User: The target is the cyclophilin TM1367-like domain-containing protein from an unclassified Desulfotomaculum, possibly just one domain of it.

Target sequence: MKIIIESGASSWQATINQTPTGQLIFEALPFKCTANRWGKEIYFIIPVAADLEPGSTNVVSKGDLGYWPTGNAFCIFFGATPISEGNKIVAASAVNIFGSIAGDLESLDQVADGDEIYVKKA

Starting antibody Fv: VH: QVQLVESGGGVVQPGRSLRLSCAASGFTFSKYSMHWVRQTPDRGLEWVAIIMHDGIITFYADSVKGRFTISRDNYKNTLYLQMNSLRAEDTAVYFCARDLIAIFPSGYLDYWGQGTLVTVSS VL: DIQMTQSPSTLSASVGDRVTITCRASQSINNQLAWYQQKPGKAPKLLIYKASKLETGVPSRFSGSGSGTEFTLTISGLQPDDFVTYYCLQTGDHFTFGQGTKVEIK

Numbering is sequential along each chain; H: and L: mark the antibody's heavy and light chains, and unprefixed residues are the target's.

Advisor: These designs have not been made or tested, so all structures and binding effects are predictions.

User: What does F to M at position H:104 do?

Advisor: H:F104, in CDR-H3, packs against Y43, I45, W68, G71 and A73. Computed binding is essentially unchanged, so the parent stays. Methionine keeps the first three contacts, and the H:P105 backbone gains a hydrogen bond to Y43. A flexible hydrophobic chain apparently suffices here.

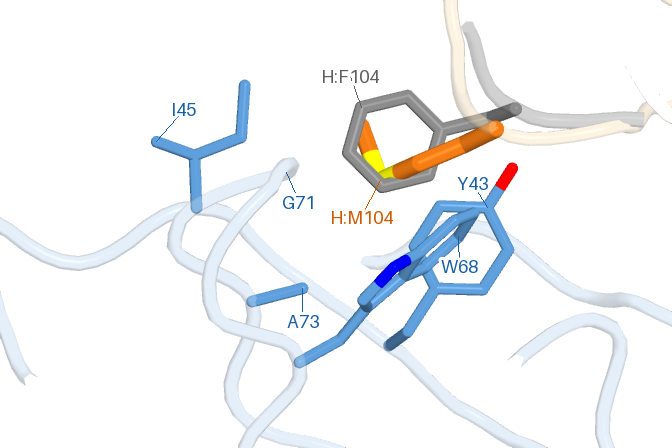
F to M at H:104 beside Y43, I45 and W68, with the old side chain gray, the new one orange and target residues blue. Throughout, dashed lines are the polar contacts of just the one model drawn; the text counts only contacts that most of the models share.

User: What about F to L at H:104, with H to M at L:94?

Advisor: Besides that phenylalanine, this replaces L:H94 of CDR-L3, which hydrogen-bonds to the backbone of P82 and S84. The predicted effect is strongly negative. Leucine keeps the same partners as methionine at H:104, whereas L:M94 only grazes P82. The lost hydrogen bonds are the likelier cause, though neither mutation is isolated.

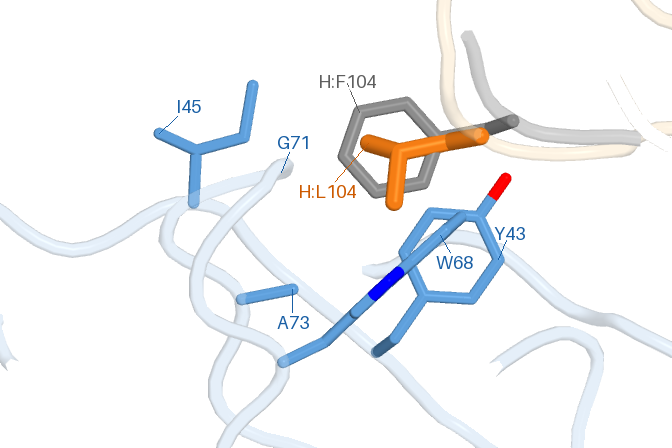
F to L at H:104, with Y43, I45 and W68.

User: And K to S at L:50?

Advisor: L:K50, in CDR-L2, rests against D113. The predicted effect is neutral. Serine still touches D113 and hydrogen-bonds to it, so a positive charge seems optional.

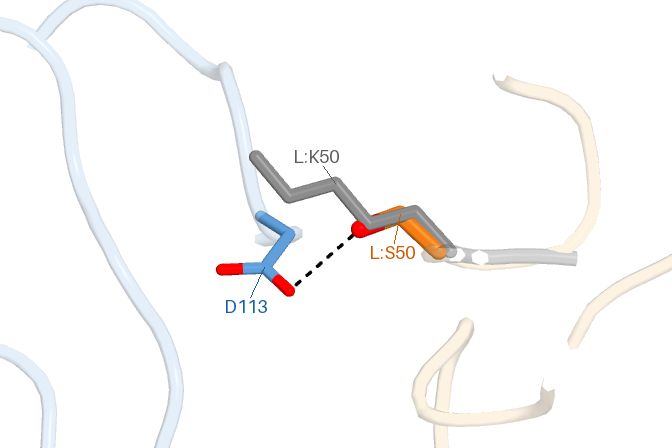
K to S at L:50, with D113.

User: How does P fare in place of F at H:104?

Advisor: The phenylalanine covers the patch around Y43 and W68, and replacing it this way is expected to hurt badly. Proline touches W38, Y43 and W68 but misses I45, while H:P105 loses A92. Its short, rigid ring probably underfills the site and distorts the loop.

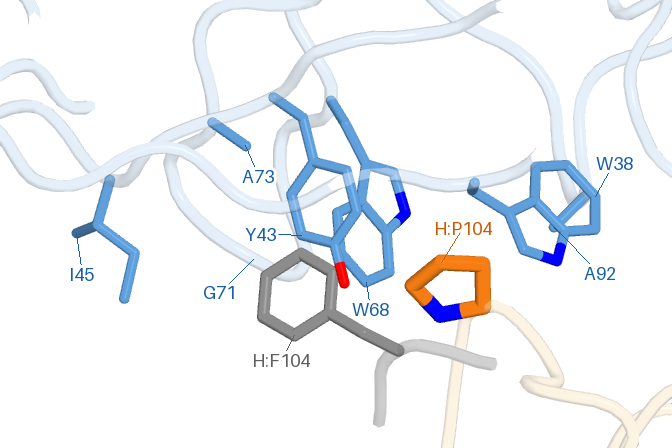
F to P at H:104, with W38, Y43, I45 and W68.

User: What follows from S to D at H:106?

Advisor: H:S106 only brushes W38. Computed binding goes down. Aspartate hydrogen-bonds to Y43, but H:F104 loses A73. Placing a charge among aromatic residues may cost more than the bond repays.

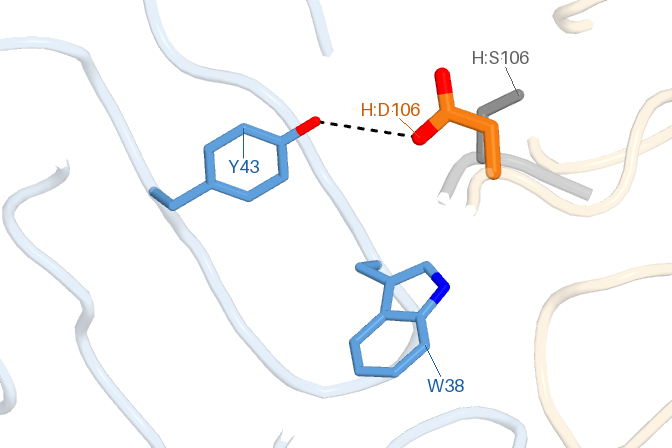
S to D at H:106, with W38 and Y43.

User: And I to Y at H:103?

Advisor: H:I103 packs against W68. Computed binding holds level. Tyrosine keeps W68 and also reaches T70, suggesting spare room but little reward for filling it.

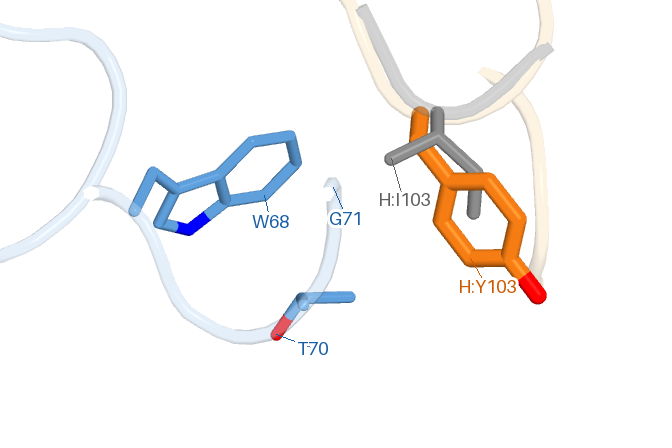
I to Y at H:103, with W68 and T70.

User: Take Y to V at H:108 together with G to L at L:92.

Advisor: H:Y108 lightly touches D113, and L:G92 lightly touches G39. The pair is expected to make little difference. Valine has no stable contact; leucine packs against G39, but L:Q32 loses R37 and its hydrogen bond to G39. Gains and losses may cancel.

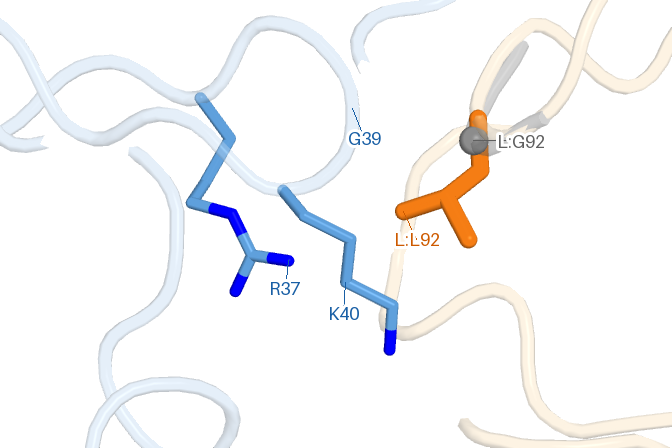
G to L at L:92, with R37, G39 and K40.

User: What about I to W at H:57 plus Q to S at L:32?

Advisor: H:I57, in CDR-H2, packs against N58 and A92; L:Q32, in CDR-L1, contacts R37 and hydrogen-bonds to the G39 backbone. Computed binding goes down sharply. Tryptophan keeps only N58, and serine seems too short to reach the target. Either loss could be responsible.

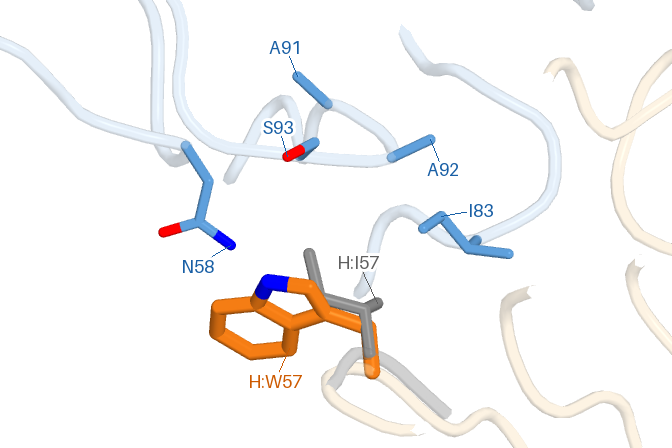
I to W at H:57, with N58 and A92.

User: What does F to G at H:59 do?

Advisor: H:F59 lies against I83. The predicted effect is negligible, so the starting design remains the parent. Glycine scarcely reaches I83, while L:N30 gains a hydrogen bond to the Q110 backbone. The ring appears dispensable.

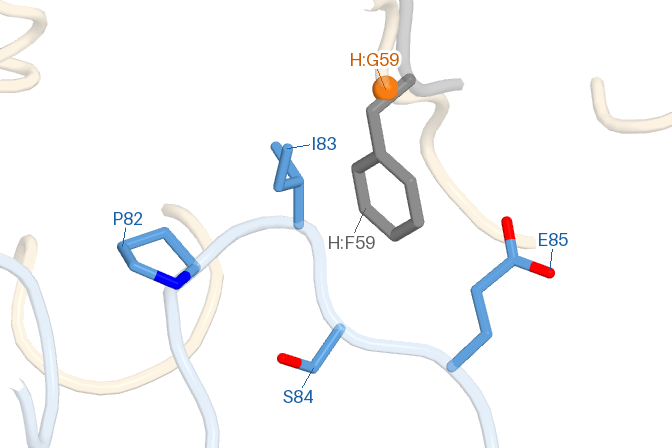
F to G at H:59, with I83.

User: And M to F at H:52 with Y to W at H:108?

Advisor: H:M52 nestles against W38, I83 and A92, while H:Y108 skims D113. This variant is expected to hurt severely. Its modelled placement is too uncertain to read contacts from. Both residues grow bulkier, so crowding is possible, but neither can be singled out.

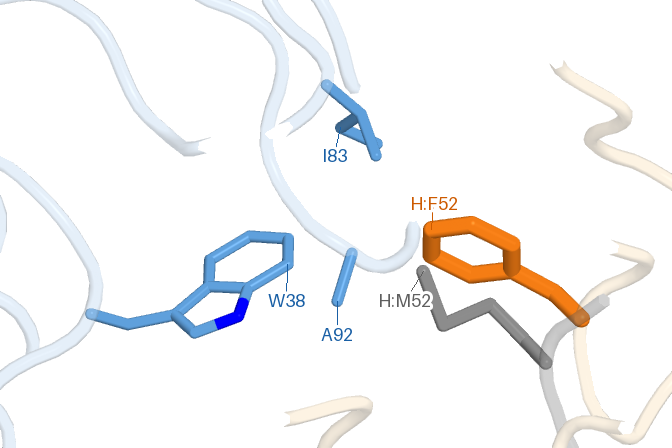
M to F at H:52, with W38, I83 and A92.

User: How about H to F at L:94?

Advisor: The histidine hydrogen-bonds to the backbone at P82 and S84. The predicted effect is heavily negative, and no reliable binding arrangement emerges. Phenylalanine lacks histidine's ring nitrogens, so this loop probably needs a polar partner, consistent with the earlier methionine variant.

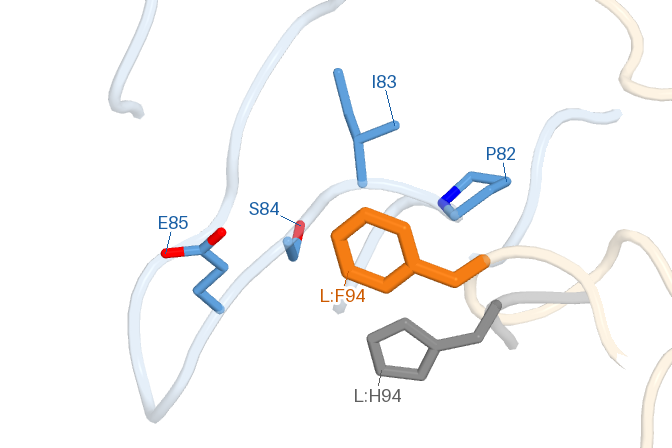
H to F at L:94, with P82 and S84.

User: What happens with G to Y at L:92?

Advisor: The glycine makes only glancing contact with G39. Computed binding goes up, and this variant becomes the parent. Tyrosine packs against G39 and hydrogen-bonds to D109, a bond leucine's side chain cannot offer, which may explain the gain. Nearby, L:Q32 trades R37 for W38, L:F95 gains I83, and L:N30 loses D109 and A112.

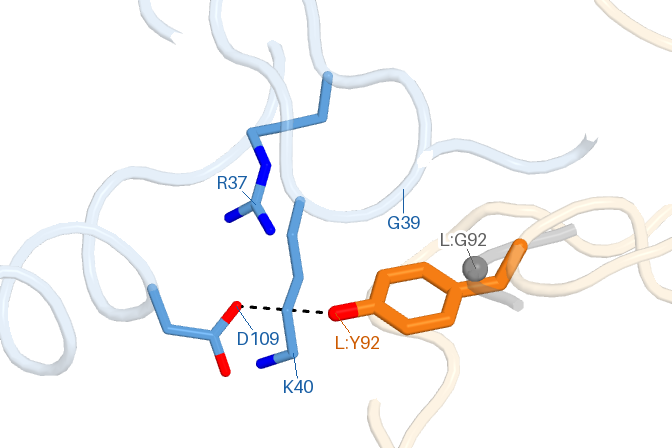
G to Y at L:92, with G39 and D109.

User: And Q to E at L:32?

Advisor: In the new parent, L:Q32 packs against W38 and hydrogen-bonds to the G39 backbone. The mutation is expected to hurt. Glutamate keeps both contacts and adds R37, so the contacts don't explain the decline; partly burying a charge may be the cost.

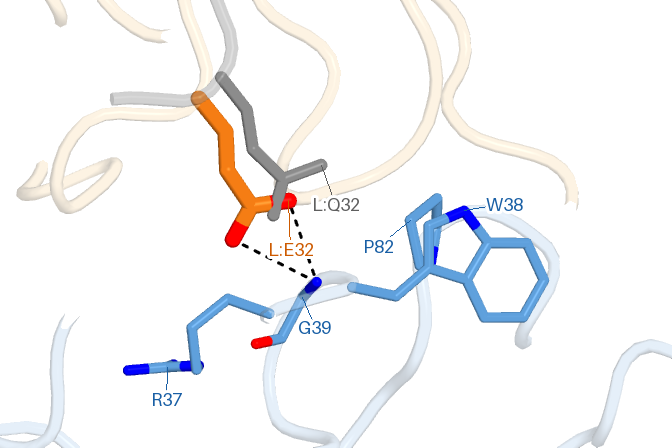
Q to E at L:32, with R37, W38 and G39.

User: What about F to S at L:95?

Advisor: L:F95 covers P82 and I83. Computed binding goes down steeply. Serine makes no lasting contact, and L:H94 loses its bond to S84. The ring likely supplies hydrophobic packing and also steadies its neighbor.

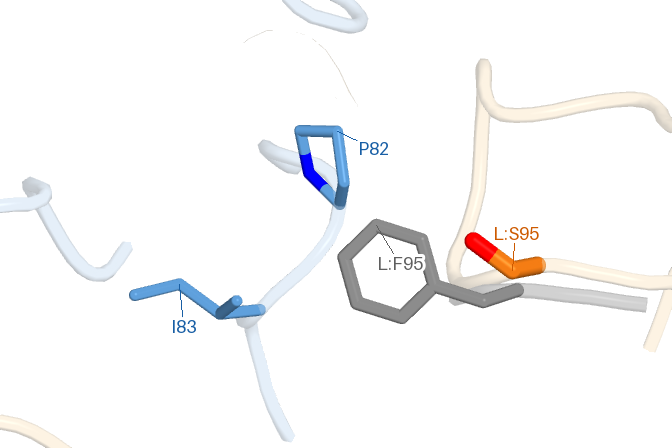
F to S at L:95, with P82 and I83.

User: And F to W at H:59?

Advisor: H:F59 now touches I83 and E85. The predicted effect is large and negative. Tryptophan keeps only I83, while L:H94 loses S84 and L:F95 loses I83. Since glycine is tolerated, extra bulk disturbing CDR-L3 is the likely problem.

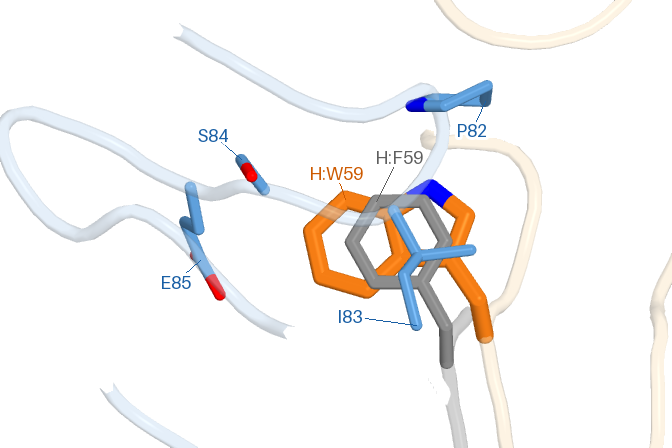
F to W at H:59, with I83 and E85.

User: How do I to L at H:57 and S to H at H:106 combine?

Advisor: H:I57 contacts N58 and A92, and H:S106 grazes W38. Together the mutations are expected to hurt. Leucine loses N58, while histidine packs against Y43 and hydrogen-bonds to it. As with aspartate, that bond comes without an overall gain, though either mutation could be at fault.

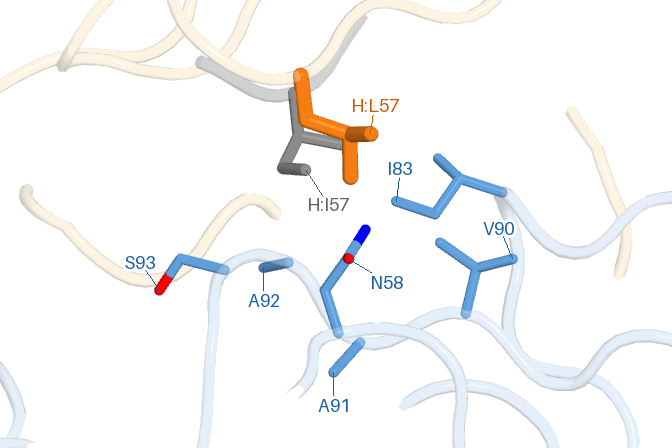
I to L at H:57, with N58 and A92.

User: What about I to L at H:103 with D to Y at L:93?

Advisor: H:I103 touches W68 and T70 in this parent, and L:D93 hardly meets P82. The predicted effect is positive, so both mutations are kept. Leucine retains only W68, while tyrosine packs against A80 and S84. That added packing and the removal of a charge near E85 are plausible reasons, but the pair shares the credit.

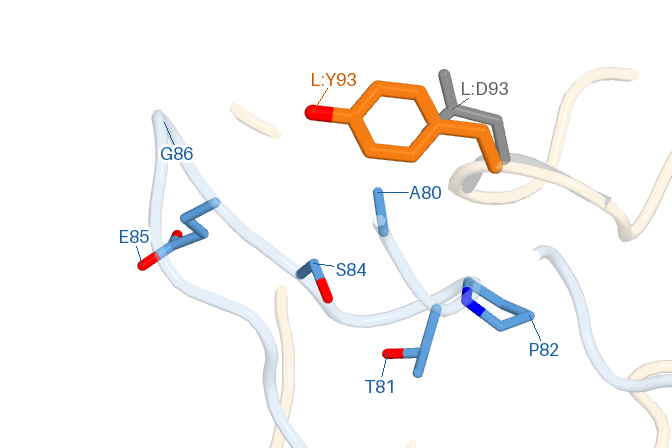
D to Y at L:93, with A80, P82, S84 and E85.

User: Which design is best overall?

Advisor: The one combining G to Y at L:92, D to Y at L:93 and I to L at H:103. Its predicted binding is far better than the start's, with a confidently modelled interface.

Final sequence: VH: QVQLVESGGGVVQPGRSLRLSCAASGFTFSKYSMHWVRQTPDRGLEWVAIIMHDGIITFYADSVKGRFTISRDNYKNTLYLQMNSLRAEDTAVYFCARDLIALFPSGYLDYWGQGTLVTVSS VL: DIQMTQSPSTLSASVGDRVTITCRASQSINNQLAWYQQKPGKAPKLLIYKASKLETGVPSRFSGSGSGTEFTLTISGLQPDDFVTYYCLQTYYHFTFGQGTKVEIK

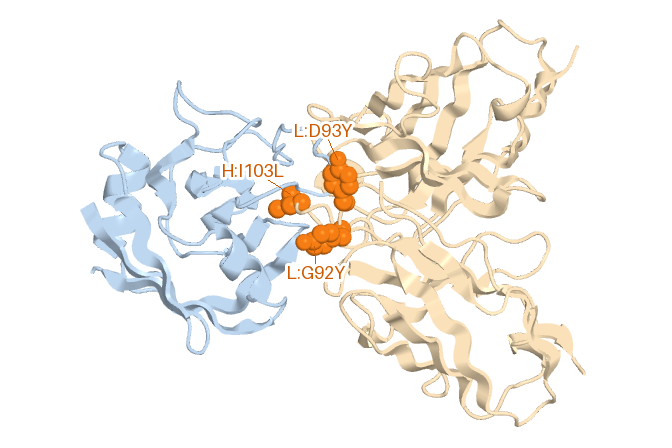
The final complex, with the target pale blue, the binder pale orange and side chains that differ from the start as orange spheres.

User: So what does this target want from a binder?

Advisor: The predictions favor a long or aromatic hydrophobic residue, F or M, at H:104 against Y43, I45 and W68. Along the loop from A80 to E85, they favor hydrogen-bonding histidine at L:94, phenylalanine at L:95 and, less certainly, tyrosine at L:93. Near G39, they prefer tyrosine at L:92, reaching D109, and neutral glutamine at L:32. H:M52, H:I57 and a small H:S106 are worth keeping, though the evidence comes largely from paired mutations. L:50 and H:103 appear more forgiving.

They disfavor proline at H:104, tryptophan at H:59, acidic residues at H:106 or L:32, a nonpolar side chain at L:94 and a small polar one at L:95.